# Mutating a minibinder against a MarR-type protein

The target was an HTH marR-type domain-containing protein.

Target sequence: MSDSIKETPNRSVCELSLDEQLCFPLYAAANATIRAYRPLLEPLGLTYPQYLVMLVLWERDGLKVTEIGRRLHLDTGTLTPLVKRLEAAGLVQRSRLVEDERCVAVTLTQDGRALQEAARGIPGTMKQTLPLDADTVAALKAGLSRLIEVSETLNGRD

Starting minibinder: SKNEYAVETLEEILEKHKKDGVEKLVVIFKRNRKTGELEVVLILMKDKNHLDMVTLPLDKVTEELKRRLREKAEKRGVKEVYFVNRGLQ

Co-folded model of the target and the binder:
Amino acid sequence: MSDSIKETPNRSVCELSLDEQLCFPLYAAANATIRAYRPLLEPLGLTYPQYLVMLVLWERDGLKVTEIGRRLHLDTGTLTPLVKRLEAAGLVQRSRLVEDERCVAVTLTQDGRALQEAARGIPGTMKQTLPLDADTVAALKAGLSRLIEVSETLNGRD
Amino acid sequence: SKNEYAVETLEEILEKHKKDGVEKLVVIFKRNRKTGELEVVLILMKDKNHLDMVTLPLDKVTEELKRRLREKAEKRGVKEVYFVNRGLQ
Repeated sequence: MSDSIKETPNRSVCELSLDEQLCFPLYAAANATIRAYRPLLEPLGLTYPQYLVMLVLWERDGLKVTEIGRRLHLDTGTLTPLVKRLEAAGLVQRSRLVEDERCVAVTLTQDGRALQEAARGIPGTMKQTLPLDADTVAALKAGLSRLIEVSETLNGRD
Repeated sequence: SKNEYAVETLEEILEKHKKDGVEKLVVIFKRNRKTGELEVVLILMKDKNHLDMVTLPLDKVTEELKRRLREKAEKRGVKEVYFVNRGLQ
């Protein structure tokens, strides 16, 4: 038997190499960017997922939990605890809709609206912290959007 | 007191930034998640930038404290003052 391991292309490098895995750099980039938000969000009392919910509501108040989930690609089971904690923090209120009591709408409180003013500085700071050129940003956004779409099709979301 | 120190600290950071054109003060009352201690966060802003941000312990949130913080900021030409309560009792 020859040294087939040393004579063959690095089979463990080809198929199972960390550098060949799409999901690892996605995982690493997500973790790194979320960690970069922490010093900006902690003074506001927000976790990153809570910040995303607030971003959605600051754009458009009074959304249903299901609509927030659609915007964030999160199911109701993931969102309900987040919204509940934001309500306990006094930033939002939940209410059942008159026309359909199964639907829960989320509205900003006065404190939730006021918190937006502190948050206005976050996007600019993150842009300075993560200085990617516009072409790179556009390419990343397009590729990530496609990956989300394909992954959700595989899970039967369509 | 911790409330007096918060008012003094606001005056100090307003003086530090007296030539920076501070437009906005955001005051956040919260509890430290690790210690449970009541805290205040003072954020000075211009346009879309954080000029300064300090976190201090606090004795209690009172209307007198809010009034004093607003008064100090307004005397320095700050046009907008916001108070945010993060789930306080």

Every structure and binding effect described here came from computation, not from experiment.

1. The first variant combined Tyr5→Ile, in the binder's first helix, with Arg33→Lys, in a loop. Neither original residue had a steady contact with the target. The pair was predicted to improve binding, and this variant became the incumbent, the design on which further mutations were made. The new side chains also stayed out of the interface, so the contacts do not explain the gain.

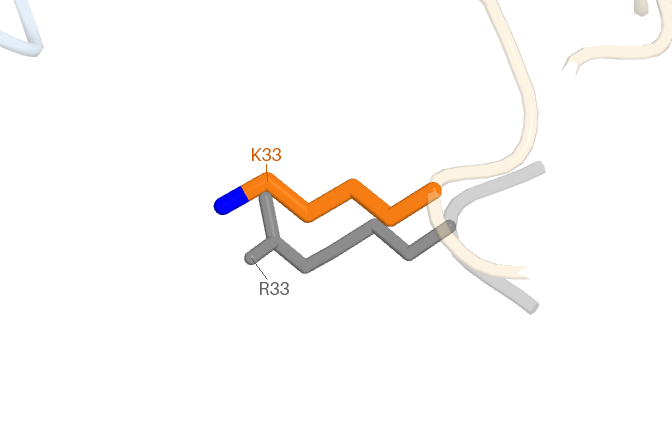
Arg33→Lys, with the old side chain gray and the new one orange; target residues, blue in close-ups, are too distant to appear here. In every panel, a dashed line is a polar contact in that particular model; only those that persist from model to model count as bonds in the text.

2. Ile28→Trp came with Lys48→Thr. Ile28, on strand 1, rested against the target's Leu44, while the loop residue Lys48 only grazed its Arg120 and Gly121. Predicted affinity fell sharply. The binder could no longer be placed on the target with confidence. Tryptophan may have been too bulky for the space beside Leu44, though its effect was not separated from the threonine's.

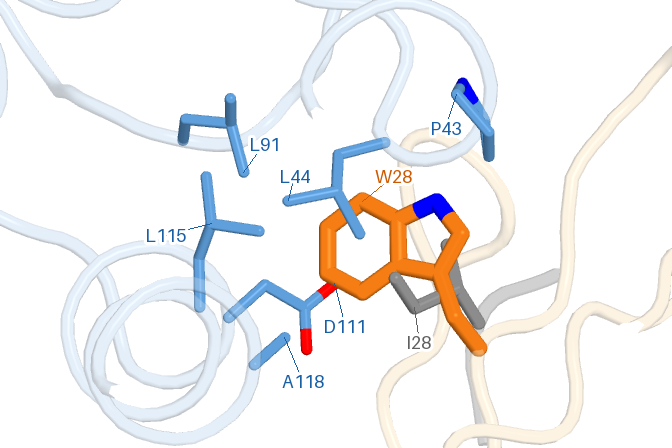
Ile28→Trp, with target residues including Pro43, Leu44 and Leu115.

3. Next were Val84→Lys and Gln89→His. Val84, on strand 4, nestled against the target's Asp111, Ala114 and Leu115, and Gln89, in a loop, brushed its Ala88. The variant scored far below the incumbent and yielded no reliable model of the complex. Forcing a long, charged lysine into a largely nonpolar contact is a plausible cause, but the histidine may have contributed.

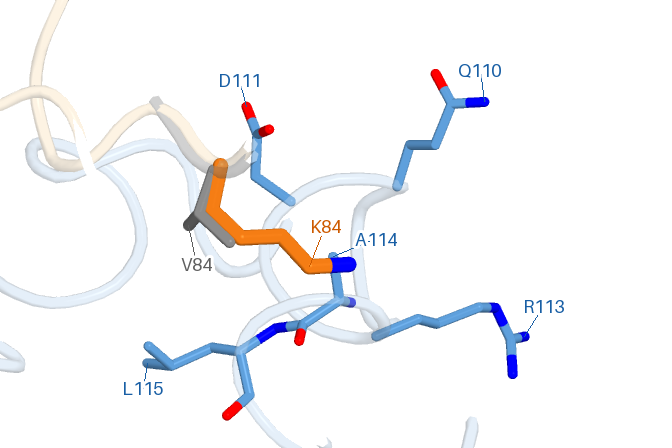
Val84→Lys laid onto the earlier design's pose, with target residues including Asp111, Ala114 and Leu115.

4. Val41→Ile added one carbon to a strand 2 side chain that lay against the target's Pro43. The result was a predicted loss. Isoleucine kept that contact, and the binder's His50 gained one with the target's Ile122. The contacts offer no clear explanation, although the fit against the proline may leave little spare room.

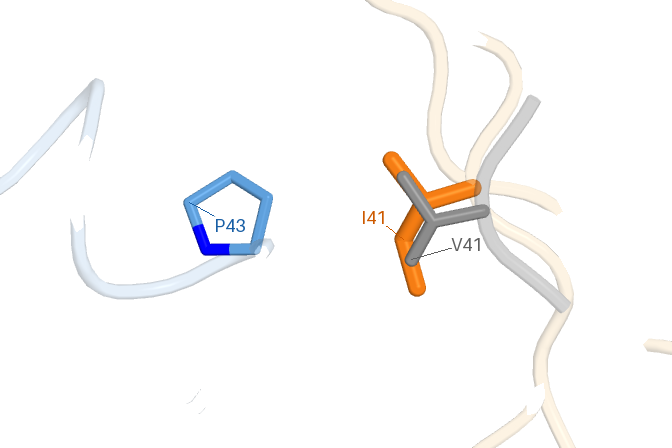
Val41→Ile beside the target's Pro43.

5. Also on strand 2, Ile43→His replaced a residue in glancing contact with the target's Leu44 and Ala118. This variant underperformed in silico. Histidine settled against Ala118, but the binder's His50 lost its hydrogen bond to that residue's backbone, and its Met45 parted from the target's Glu117. The polar ring probably made its own contact at its neighbours' expense.

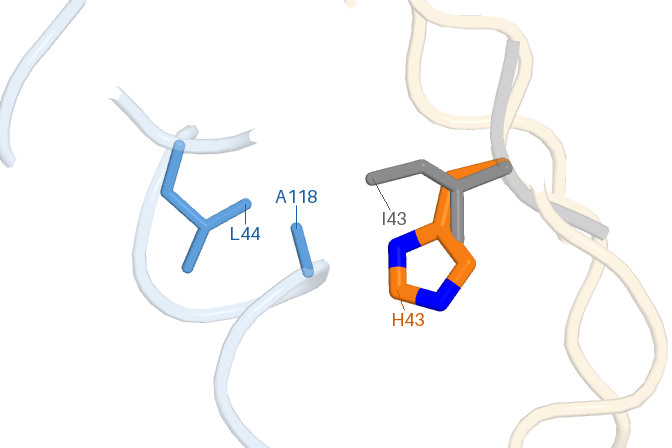
Ile43→His with the target's Leu44 and Ala118.

6. Glu80→Tyr removed a negative charge on strand 4 that sat near another, the target's Glu117. Predicted binding was essentially unchanged, and the mutation was not kept. Tyrosine found no lasting contact. Repulsion between the two glutamates may have cost little, as is common when water screens surface charges.

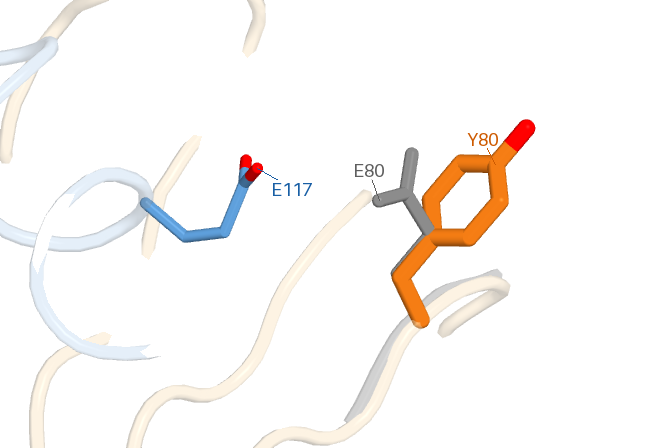
Glu80→Tyr and the target's Glu117.

7. Tyr82→Ile exchanged a strand 4 aromatic ring, which leaned on the target's Glu117, for a branched side chain. It was predicted to impair binding. Isoleucine touched both Ala114 and Glu117 on the target, and the binder's Lys48 met the target's Arg120. A broad ring may cover the nonpolar stem of Glu117 better, even if isoleucine reaches more partners.

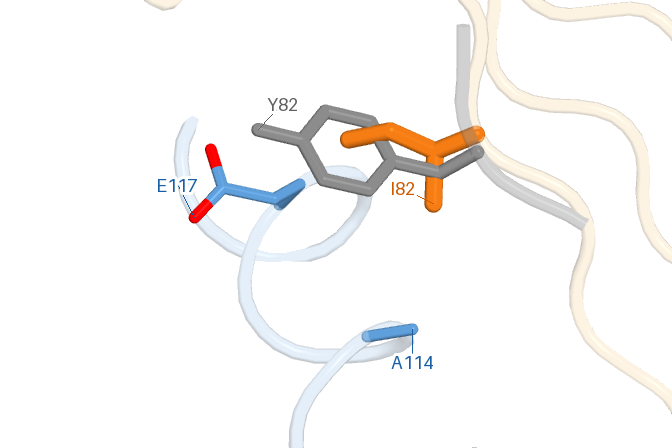
Tyr82→Ile with the target's Ala114 and Glu117.

8. Ile28→Tyr and Tyr82→Leu changed the residues lying against the target's Leu44 and Glu117, respectively. Together they brought a large predicted loss. Both contacts survived, and Tyr28 also reached the target's Leu115. Elsewhere, the binder's Val26 and Met45 left Glu117, while its Ile43, Asn49 and His50 gained contacts with the target's Ala118, Gly124 and Gly121. The pattern suggests that the binder shifted, perhaps to accommodate the ring at position 28, though either mutation could be responsible.

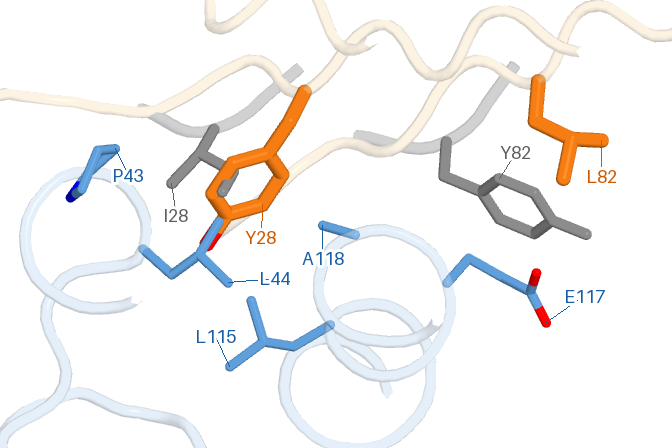
Ile28→Tyr and Tyr82→Leu, with target residues including Leu44, Leu115 and Glu117.

9. Tyr82→Val was paired with Gly87→Val. Tyr82 lay against the target's Glu117, and the loop residue Gly87 shared a backbone-to-backbone hydrogen bond with the target's Ala89. In silico, the variant underperformed by a wide margin. Val82 still touched Glu117, but the binder's Met45 no longer did, and the bond to Ala89 disappeared. Glycine allows backbone shapes that valine resists, which may explain the broken bond; losing the ring at position 82 could have added to the cost.

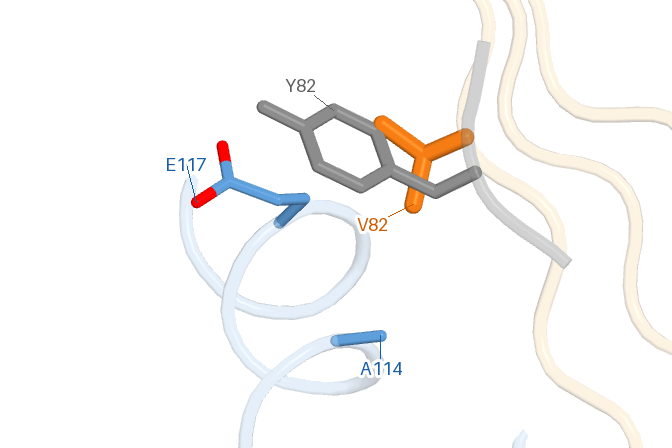
Tyr82→Val with the target's Ala114 and Glu117.

10. His50→Tyr altered a strand 3 residue that hydrogen-bonded to the backbone of the target's Ala118 and sat against its Gly121. Predicted affinity rose sharply, making this the new incumbent. Tyrosine preserved both interactions and added contact with the target's Ile122, although the binder's Met45 lost touch with Glu117 on the target. Glycine leaves an open patch on a helix, and the larger ring probably covered it more fully while still supplying a hydrogen bond.

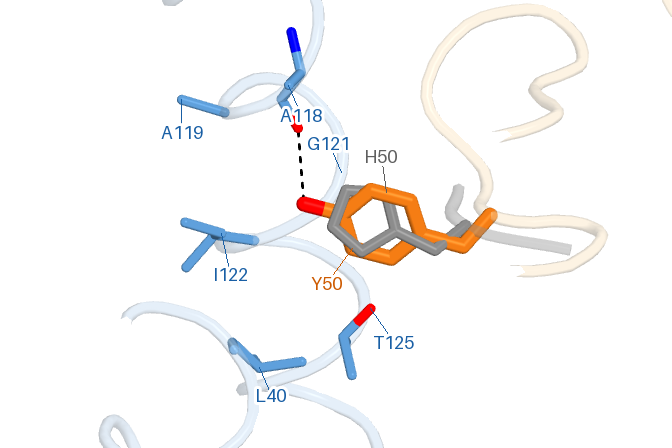
His50→Tyr, with target residues including Ala118, Gly121 and Ile122.

11. Lys48→Asp reversed the charge of a loop residue that skimmed the target's Arg120 and Gly121. The variant scored about level with the incumbent, so lysine stayed. Aspartate came to rest against Arg120, but no salt bridge appeared. An opposite charge nearby seems to have been worth little at this edge of the interface.

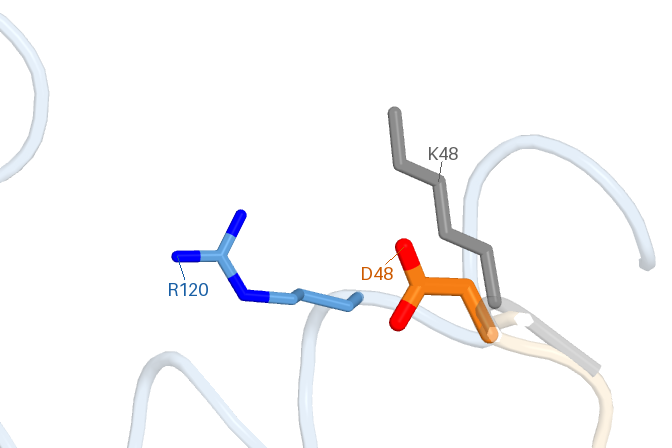
Lys48→Asp beside the target's Arg120.

12. Ile43→Asn and Tyr50→Ser introduced small polar side chains on strands 2 and 3. Ile43 had lightly touched the target's Leu44 and Ala118, while Tyr50 had bonded to the Ala118 backbone and covered Gly121 and Ile122. The predicted loss was large, and no dependable binding arrangement emerged. Removing the tyrosine ring is a likely cause, though asparagine may also have been too polar for position 43.

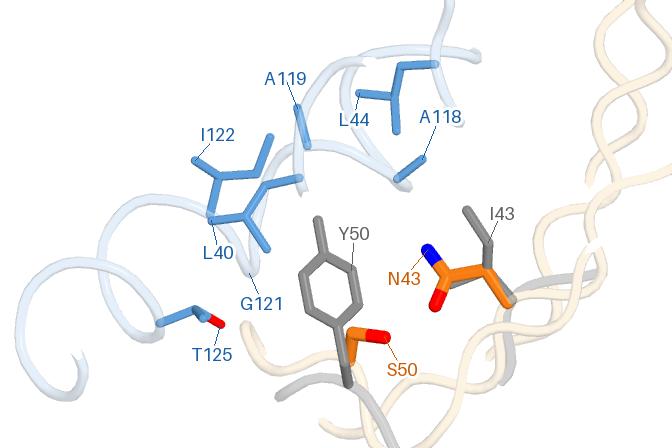
Tyr50→Ser and Ile43→Asn, with target residues including Leu44, Ala118, Gly121 and Ile122.

13. Lys30→Val accompanied Asn85→Gln. In the incumbent, Lys30 on strand 1 formed a salt bridge with the target's Glu42 and lay along its Pro43, while Asn85 on strand 4 made a backbone hydrogen bond to its Asp111. Computed affinity fell steeply. Gln85 kept the bond, but Val30 made no steady contact, and the binder's Val41 also came away from Pro43. This points toward the missing lysine, although neither mutation was tested alone.

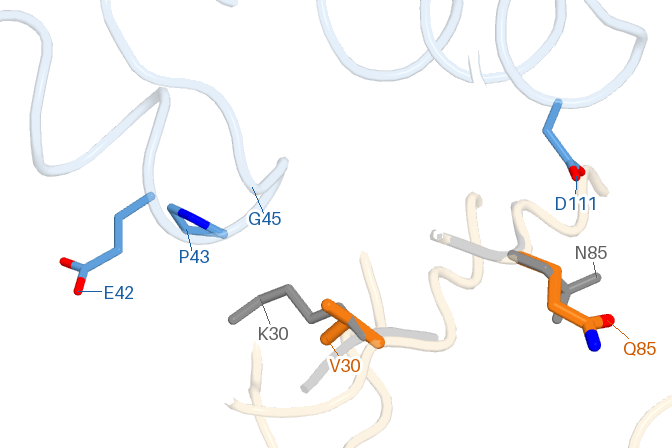
Asn85→Gln and Lys30→Val with the target's Glu42, Pro43, Gly45 and Asp111.

14. Ile5→Tyr restored the starting residue at a helix position with no lasting target contact. The prediction hardly moved, and isoleucine was retained. Tyrosine did not engage the target either. That hints that Arg33→Lys mattered more in the first variant, but the comparison is indirect because the binder had since acquired Tyr50.

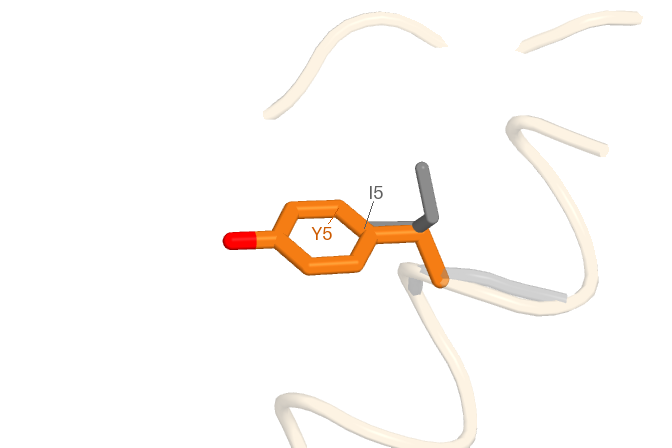
Ile5→Tyr, with no target residue near enough to be drawn.

15. Arg86→Val shortened a strand 4 residue that hydrogen-bonded to the backbones of the target's Leu44 and Gly45 and pressed against Gly45 and Leu91. The variant scored above the incumbent and replaced it. Valine kept only the Leu91 contact, and the binder's Tyr82 lost a contact with the target's Ala114. The contacts alone do not explain the gain. Valine suits a β-strand, and arginine's hydrogen bonds may not have repaid the cost of immobilizing it and stripping away its water.

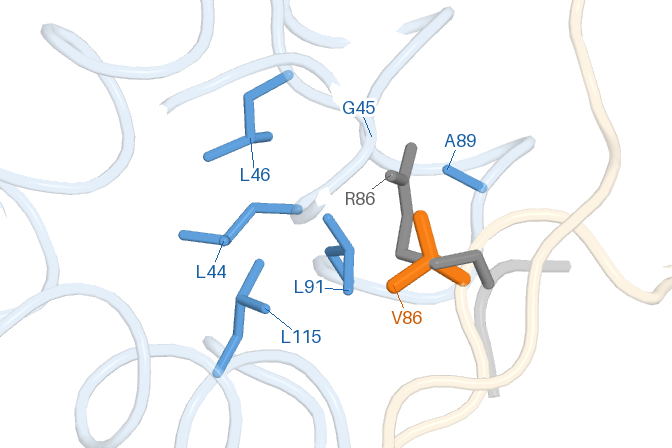
Arg86→Val, with target residues including Leu44, Gly45 and Leu91.

The best design overall was variant 15, which carried Tyr5→Ile, Arg33→Lys, His50→Tyr and Arg86→Val. It far outperformed the start in silico, and its interface was modelled with confidence.

Final sequence: SKNEIAVETLEEILEKHKKDGVEKLVVIFKRNKKTGELEVVLILMKDKNYLDMVTLPLDKVTEELKRRLREKAEKRGVKEVYFVNVGLQ

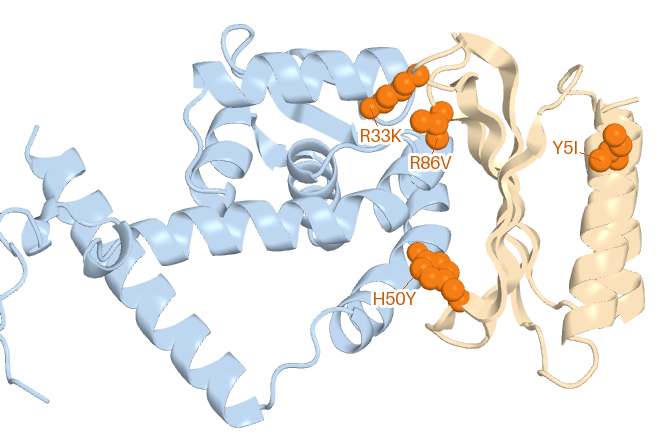
The final complex, with the target pale blue, the binder pale orange and the side chains that differ from the start as orange spheres.

Against this target, the predictions favor a binder whose strands present closely fitting, mostly nonpolar side chains to the target's helices. The clearest preference is for tyrosine at binder position 50, bonding to the target's Ala118 backbone and covering its Gly121 and Ile122. Tyrosine is also preferred at position 82, against the target's Glu117. Compact hydrophobic residues suit the other main sites: the binder's Ile28 against Leu44, Val41 against Pro43, Val84 against Ala114 and Leu115, and Val86 against Leu91. Paired mutations suggest keeping the binder's long Lys30 near the target's Glu42 and Pro43, and its flexible Gly87 for the backbone bond to Ala89.

The predictions argue against isoleucine at binder positions 41 and 82 and polar residues at 43. Less directly, they also disfavor large rings at 28, a charge at 84 and a small side chain at 50. Adjusting the charges at 48 and 80 made little difference, so the modelled interface appears to reward a close fit more than extra contacts or charge matching at its rim.